# Substitutions in a 90-residue minibinder against a VapC-family PIN domain ribonuclease

The target is a bacterial PIN domain ribonuclease of the VapC toxin family.

Target sequence: MNDKYFIDTNIFVYCFDESNTEKKVRSLTIIGEALQSGKGIISWQVVQEFLNVSTKKFVSPLKAVDAKSYLQKVLFPLCAVFPNLNIYQNTIEIQEKTGYSFYDSMIVASALSQDCSILFSEDLHNGMKIEDLQVINPFV

Starting binder sequence, the first reference: MTIEEIANSEELFEEFKKEVRDFLEEVFEELGEEEEGELYAELVINTLEKRFERGQLKRAVRLALFLVFQIGFGPSKADKLVEMFLEAFE

All structures and binding outcomes below are computational estimates drawn from predicted interfaces; none has been measured.

Variant 1. Lys50→Arg: predicted binding is weakened relative to the reference. Lys50 lies on binder helix 3, where it forms a salt bridge with target Glu33. Arginine keeps the positive charge, yet the model no longer places the residue with confidence, so its new contacts cannot be read. Charge alone therefore does not account for the loss; the larger, differently shaped head group may suit this spot less well. The starting design remains the reference.

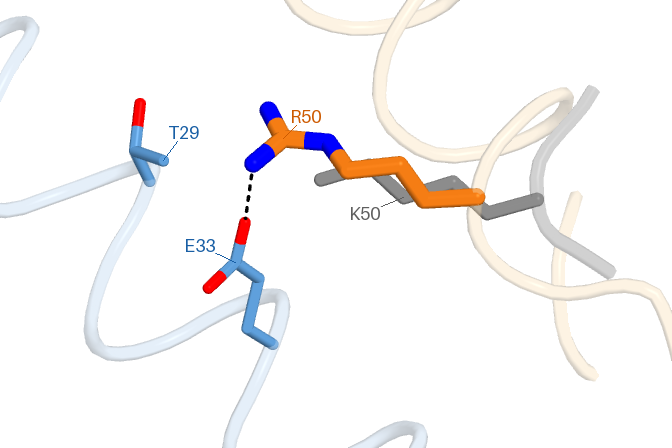
Binder Lys50→Arg, with the old side chain in gray, the new one in orange and target residues Thr29 and Glu33 in blue. Throughout, dashed lines are the polar contacts of just the one model drawn; the text goes by what most predictions agree on, which may be fewer bonds.

Variant 2. Looking at Leu67→Ala together with Asp79→Pro, the predicted binding verdict is strongly unfavorable. In the reference, Leu67 on helix 4 packs against target Ile31 and Leu35, while Asp79 on helix 5 forms a salt bridge with target Lys73. Alanine offers much less greasy surface, and proline has no charge to pair with lysine. Either loss could plausibly hurt, but the two are made together and the variant has no reliably modelled interface, so the damage cannot be divided between them. The reference is unchanged.

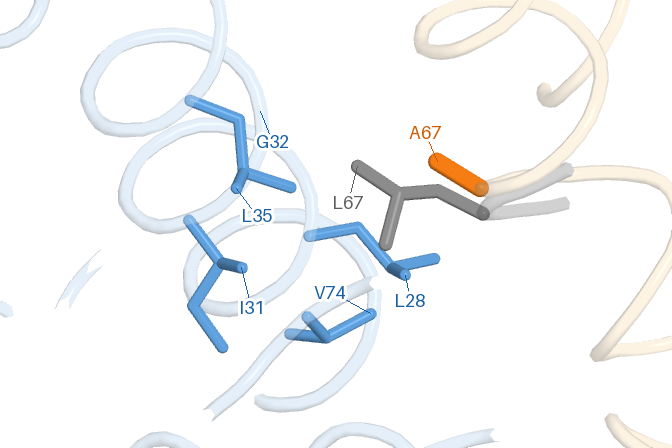
Binder Leu67→Ala, laid onto the earlier design's pose, with target residues Leu28, Ile31, Gly32, Leu35 and Val74.

Variant 3. Should the binder carry Leu67→Lys, its affinity for the target is predicted to fall steeply. This single substitution puts a charged side chain where Leu67 packs on target Ile31 and Leu35. The likely reason is polarity: a lysine is costly to bury against two hydrophobic residues. The model does not settle on a trustworthy placement for Lys67, so no replacement contacts can be described. The starting design is kept.

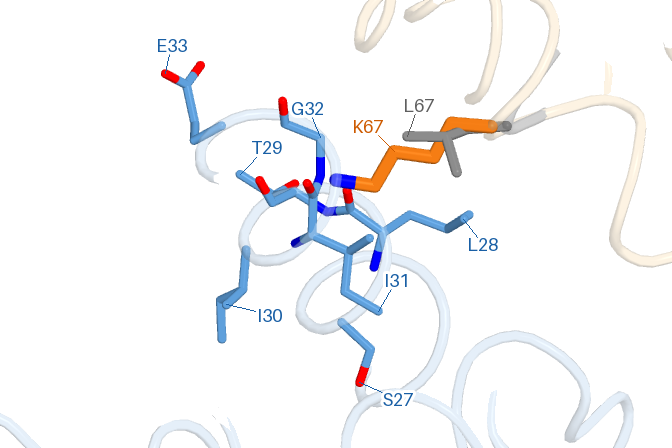
Binder Leu67→Lys, laid onto the earlier design's pose, with target residues Ser27 to Glu33.

Variant 4. Carrying Lys50→Arg and Phe66→His, the binder forms a predicted interaction with the target that is much weaker than that of the reference. Lys50 supplies the salt bridge to target Glu33, and Phe66, on helix 4, packs on target Lys73 and Val74. Neither new residue is confidently positioned. Lys50→Arg alone gives a smaller predicted loss, which suggests that histidine, smaller and more polar than phenylalanine, adds to the harm. The reference stays as it is.

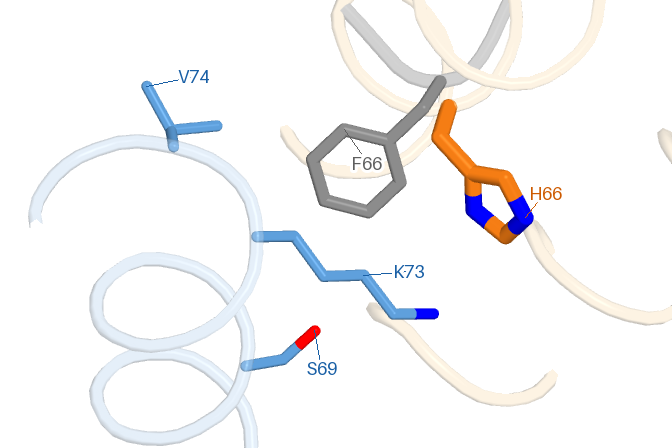
Binder Phe66→His, with target residues Ser69, Lys73 and Val74.

Variant 5. Arg51→Gln: predicted binding is essentially unchanged relative to the reference. Arg51 sits on helix 3 and packs on target Gln36, and Gln51 does the same. The positive charge thus appears unnecessary here, since the contact survives without it. Elsewhere, binder Glu36 loses both its salt bridge with target Lys24 and its unfavorable closeness to target Glu18, two changes that may offset each other. The substitution is not carried forward.

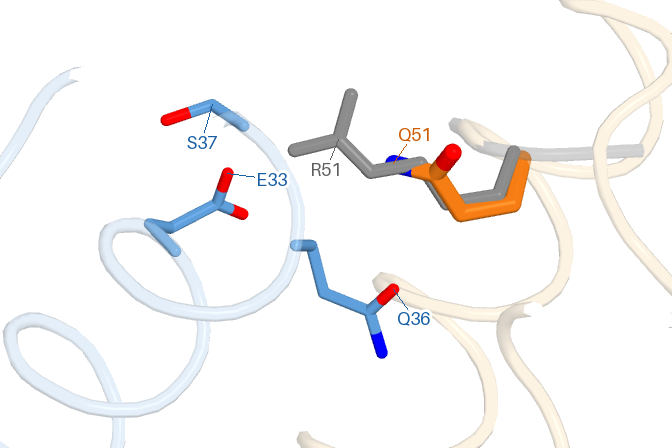
Binder Arg51→Gln, with target residues Glu33, Gln36 and Ser37.

Variant 6. Looking at Leu67→Arg, the predicted binding verdict is strongly unfavorable. The leucine's packing on target Ile31 and Leu35 is again exchanged for a long, positively charged side chain, and again the model yields no dependable position for it. As with lysine, the probable cause is a charge set against a hydrophobic patch. The starting design remains the reference.

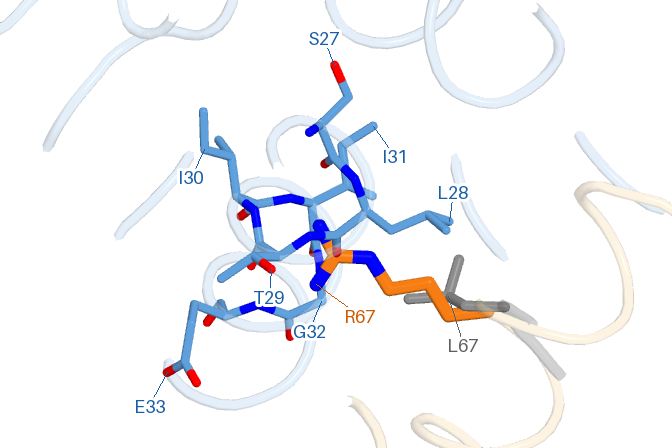
Binder Leu67→Arg, laid onto the earlier design's pose, with target residues Ser27 to Glu33.

Variant 7. Should the binder carry Arg51→Ala and Gln70→Leu, its affinity for the target is predicted to fall sharply. Arg51 packs on target Gln36; Gln70, on helix 4, packs on target Phe16 and Tyr70. Leucine might be expected to suit two aromatic neighbors, but the model gives no confident arrangement for either new residue. The contacts do not explain the result, and the pair cannot be separated. The reference is unchanged.

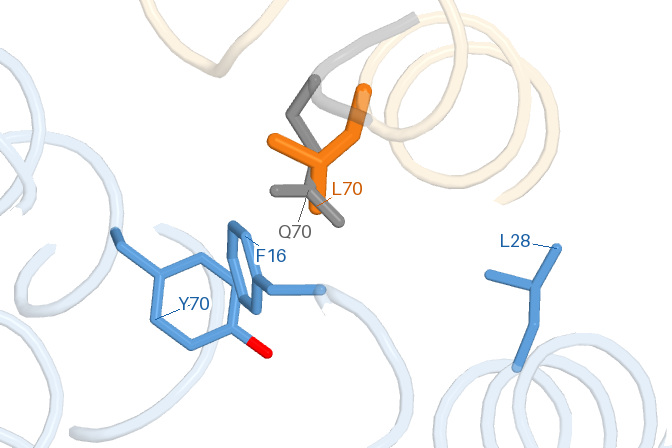
Binder Gln70→Leu, with target residues Phe16, Leu28 and Tyr70.

Variant 8. Carrying Leu63→Ile, the binder forms a predicted interaction with the target that is stronger than that of the reference. Residue 63 is on helix 4, and both leucine and isoleucine pack on target Leu35 and Gln36. The two side chains are equally hydrophobic in broad terms and differ in shape, so a better fit is a reasonable inference. Binder Arg59 also gains packing on Gln36, while Ser76 loses a hydrogen bond to target Asp66. Ile63 is carried forward in the new reference.

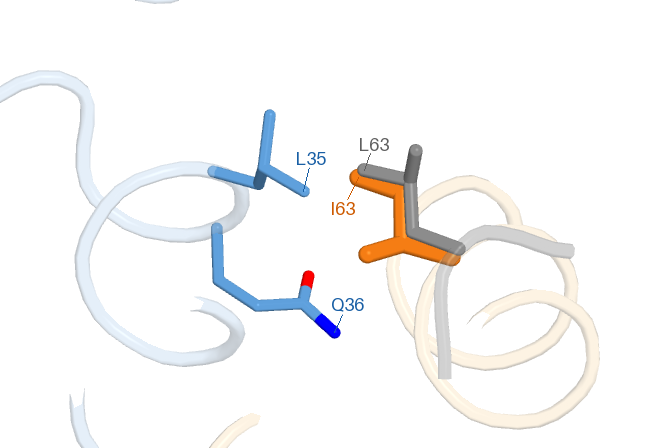
Binder Leu63→Ile, with target residues Leu35 and Gln36.

Variant 9. Arg59→Glu: predicted binding is weakened relative to the reference. On helix 4, the Arg59 side chain hydrogen-bonds to the backbone of target Leu35 and Gln36 and also packs on Gln36. Glu59 keeps no lasting contact with the target. Loss of the arginine's hydrogen bonds is the likely reason, and a new contact between binder Ile71 and target Lys24 does not make up for it. Arg59 is retained.

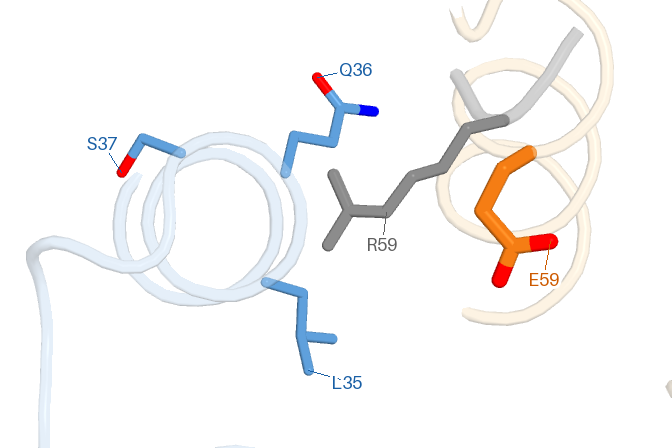
Binder Arg59→Glu, with target residues Leu35, Gln36 and Ser37.

Variant 10. Looking at Phe66→Trp, the predicted binding verdict is favorable. Phe66 packs on target Lys73 and Val74; Trp66 keeps the contact with Lys73 but not the one with Val74. Nearby, Leu67 trades Leu35 for Leu28, Arg59 no longer packs on Gln36, and Gln70 no longer packs on Phe16. The contact list alone does not explain a gain, though tryptophan's larger aromatic surface may sit well over the lysine. Trp66 joins Ile63 in the reference.

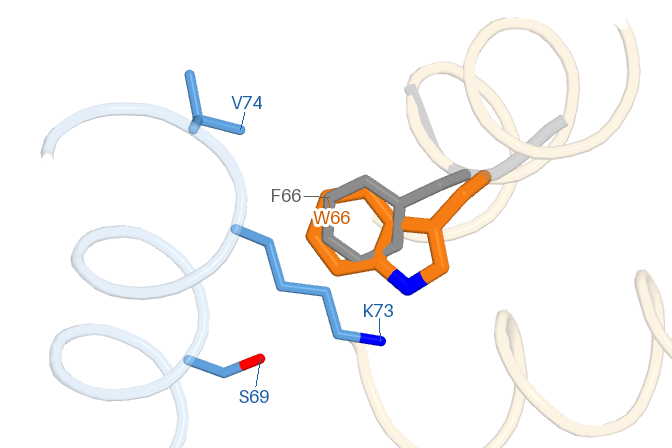
Binder Phe66→Trp, with target residues Ser69, Lys73 and Val74.

Variant 11. Should the binder carry Leu67→Lys in this updated background, its affinity for the target is predicted to fall steeply. Leu67 now packs on target Leu28 and Ile31, still a hydrophobic setting, and lysine once more lacks a confident placement. The earlier inference holds: a charged group is poorly matched to these neighbors. Leu67 stays.

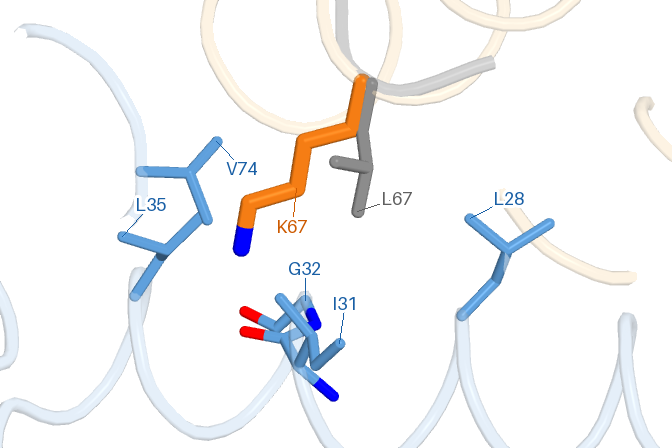
Binder Leu67→Lys, laid onto the earlier design's pose, with target residues Leu28, Ile31, Gly32, Leu35 and Val74.

Variant 12. Carrying Gln70→Ala and Ile71→Leu, the binder forms a predicted interaction with the target that is stronger than that of the reference. Gln70 packs on target Tyr70, a contact that Ala70 gives up. Ile71 packs on target Phe16, and Leu71 touches both Phe16 and Leu28. Binder Trp66 gains target Tyr70, Leu39 gains Val25 and Ile63 gains Gly32, while Leu67 loses Leu28. The added hydrophobic contact may contribute, but the two substitutions are not tested apart. Both are carried forward.

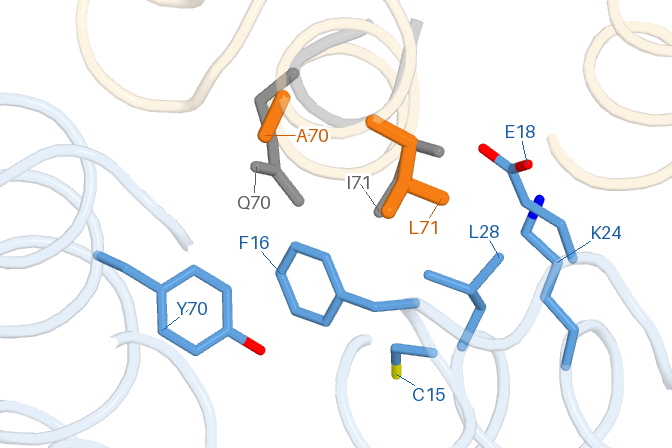
Binder Gln70→Ala and Ile71→Leu, with target residues Cys15, Phe16, Glu18, Lys24, Leu28 and Tyr70.

Variant 13. Leu71→Glu with Pro75→Gly: predicted binding is weakened relative to the reference. Leu71 packs on target Phe16 and Leu28; Glu71 retains only Phe16 and comes close to target Glu18, a repulsive pairing of like charges. On helix 5, Pro75 packs on target Asp66, Ser69 and Tyr70, whereas Gly75 has a backbone hydrogen bond to Ser69 instead. Either change could contribute, and several gains elsewhere, including a salt bridge from binder Glu36 to target Lys24, do not compensate. The reference keeps Leu71 and Pro75.

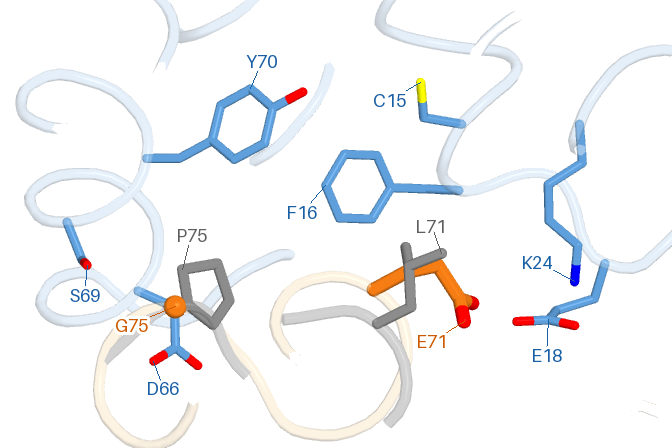
Binder Leu71→Glu and Pro75→Gly, with target residues Cys15, Phe16, Glu18, Lys24, Asp66, Ser69 and Tyr70.

Variant 14. Looking at Glu36→Met and Leu43→Phe, both on helix 3, the predicted binding verdict is favorable. Glu36 has no lasting target contact in the current reference, while Met36 packs on target Thr21 and Lys24. Leu43 packs on target Val25 and Leu28; Phe43 packs on Leu28 and Thr29. Binder Tyr40 and Leu67 both gain contact with Leu28, and Thr47 gains Gln36. More nonpolar surface at the interface is a plausible reason, with credit not yet divisible. Both substitutions enter the reference.

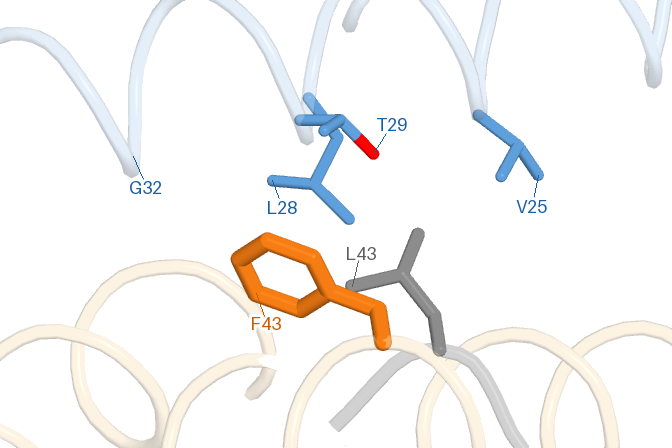
Binder Leu43→Phe, with target residues Val25, Leu28, Thr29 and Gly32.

Variant 15. Should the binder carry Asp79→Glu, its affinity for the target is predicted to hold about steady. Aspartate and glutamate both form a salt bridge with target Lys73, so the negative charge probably matters more here than the side chain's length. Binder Arg51 gains a salt bridge with target Glu33, and Pro75 loses its backbone hydrogen bond to Ser69. Asp79 is kept.

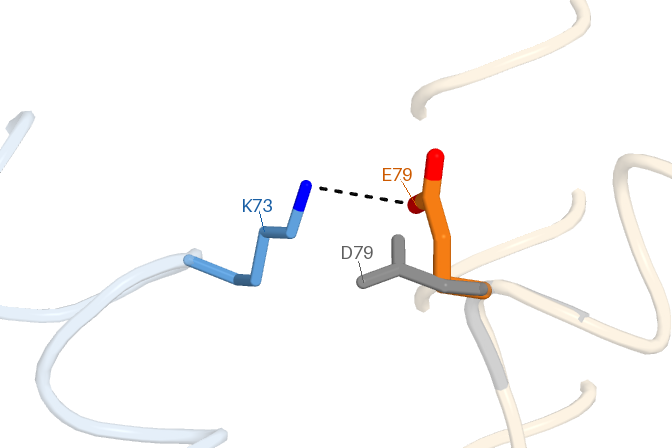
Binder Asp79→Glu, with target residue Lys73.

Variant 16. Carrying Gly74→Leu, the binder forms a predicted interaction with the target that is far weaker than that of the reference. Gly74 lies in the loop before helix 5 and makes only slight contact with target Asp66, so little direct binding is at stake. Leucine is much bulkier, and it may disturb the loop or crowd the target; with no reliable pose, the model cannot say which. Gly74 stays.

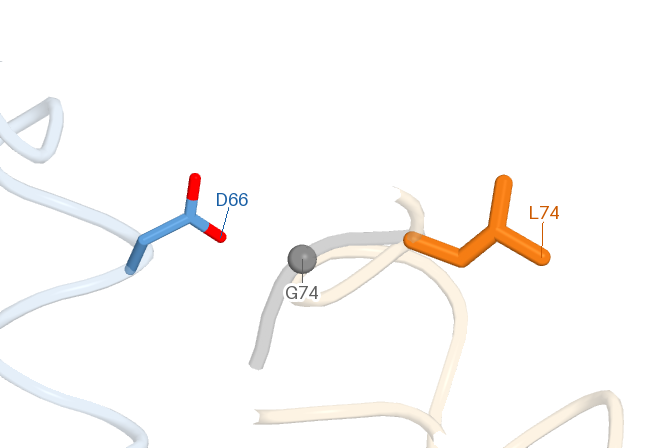
Binder Gly74→Leu, laid onto the earlier design's pose, with target residue Asp66.

Variant 17. Phe43→Ser with Lys50→Phe: predicted binding is greatly weakened relative to the reference. Phe43 packs on target Leu28 and Thr29, which the small, polar Ser43 only grazes. Lys50 holds a salt bridge with target Glu33, and Phe50 finds no stable partner. Binder Thr47 also loses its packing on Gln36. Both substitutions remove a contact, so the fall may have two sources. Neither is adopted.

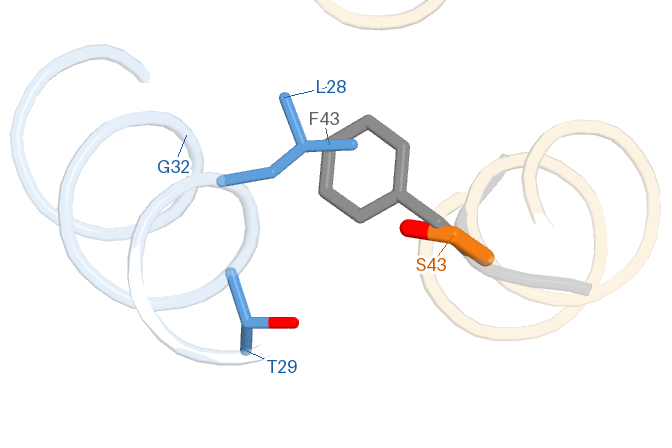
Binder Phe43→Ser, with target residues Leu28, Thr29 and Gly32.

Variant 18. Looking at Phe43→Leu, the predicted binding verdict is unfavorable. Leu43 returns to packing on target Val25 and Leu28, giving up Thr29, and binder Leu67 loses Leu28. Because this reverses one half of variant 14 while Met36 stays in place, it indicates that Phe43 earns part of that variant's predicted gain. The larger aromatic ring presumably fills the site better. Phe43 is retained.

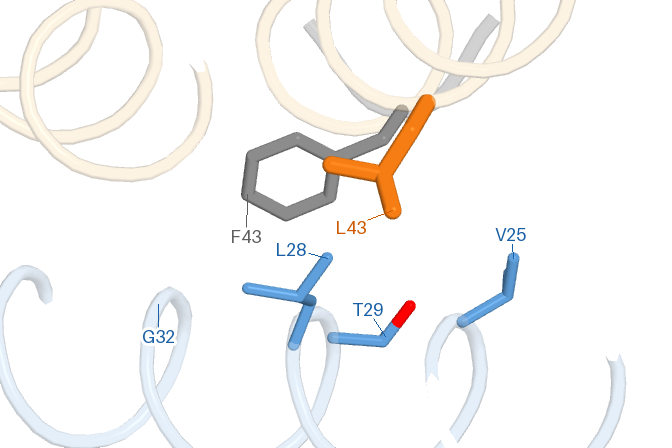
Binder Phe43→Leu, with target residues Val25, Leu28, Thr29 and Gly32.

Variant 19. Should the binder carry Ile63→Val and Leu71→Met, its affinity for the target is predicted to fall markedly. Val63 still packs on target Leu35 and Gln36, and Met71 still packs on Cys15, Phe16 and Leu28. The losses appear around target Gln36: Thr47 no longer packs there, and hydrogen bonds to its backbone from the Arg59 side chain and the Ala60 backbone disappear. Valine's smaller size may loosen this region, but the pair is not separated. The reference is unchanged.

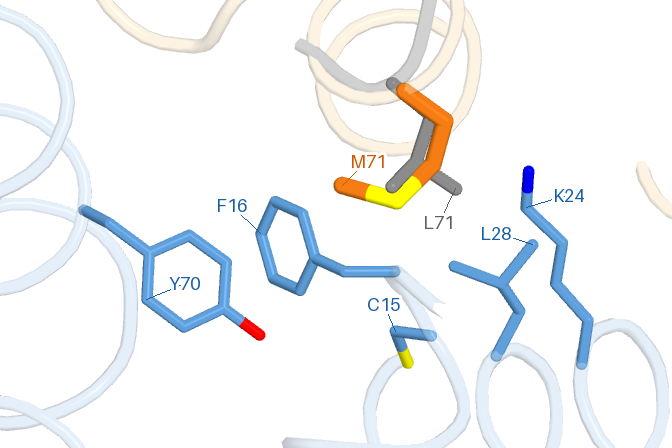
Binder Leu71→Met, with target residues Cys15, Phe16, Lys24, Leu28 and Tyr70.

The best design is therefore the one set by variant 14, carrying Glu36→Met, Leu43→Phe, Leu63→Ile, Phe66→Trp, Gln70→Ala and Ile71→Leu. Its predicted binding is far better than that of the starting design.

Final binder sequence: MTIEEIANSEELFEEFKKEVRDFLEEVFEELGEEEMGELYAEFVINTLEKRFERGQLKRAVRIALWLVFALGFGPSKADKLVEMFLEAFE

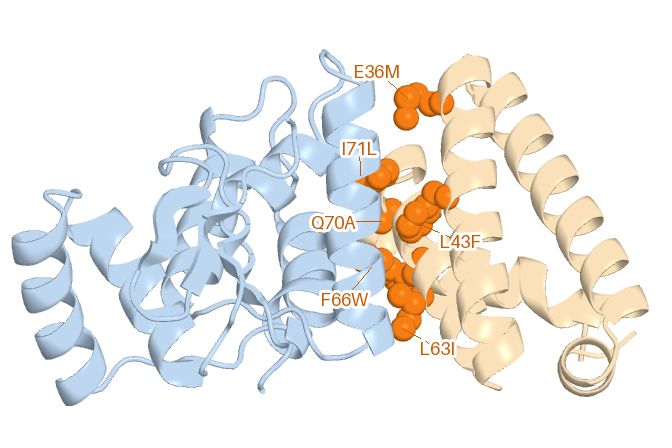
The whole final complex, with the target in pale blue, the binder in pale orange and the side chains that differ from the start as orange spheres.

Taken together, the predictions favor a binder that presents a hydrophobic face to the target's helices and places polar groups at specific points around it. Position 67 needs a hydrophobic side chain such as leucine against target Leu28, Ile31 and Leu35; lysine and arginine there are strongly disfavored. Position 43 favors phenylalanine over leucine, and position 66 favors tryptophan over phenylalanine, beside target Lys73. Position 63 favors isoleucine over leucine. Leucine at 71 looks suitable near Phe16 and Leu28, and methionine at 36 near Thr21 and Lys24, though neither is tested alone. Alanine at 70 is acceptable alongside Leu71, but its own effect is unknown.

Among the polar positions, Arg59 is worth keeping for its hydrogen bonds to the target backbone at Leu35 and Gln36. Lys50 is favored opposite Glu33, and even arginine is a poor substitute. An acidic residue at 79 suits Lys73, with aspartate and glutamate about equal. Position 51 tolerates glutamine. What the predictions advise against is charge on the hydrophobic patch, acidic groups near target Glu18, and bulk at Gly74. Pro75 is best left alone, although the evidence for it comes only from a paired change.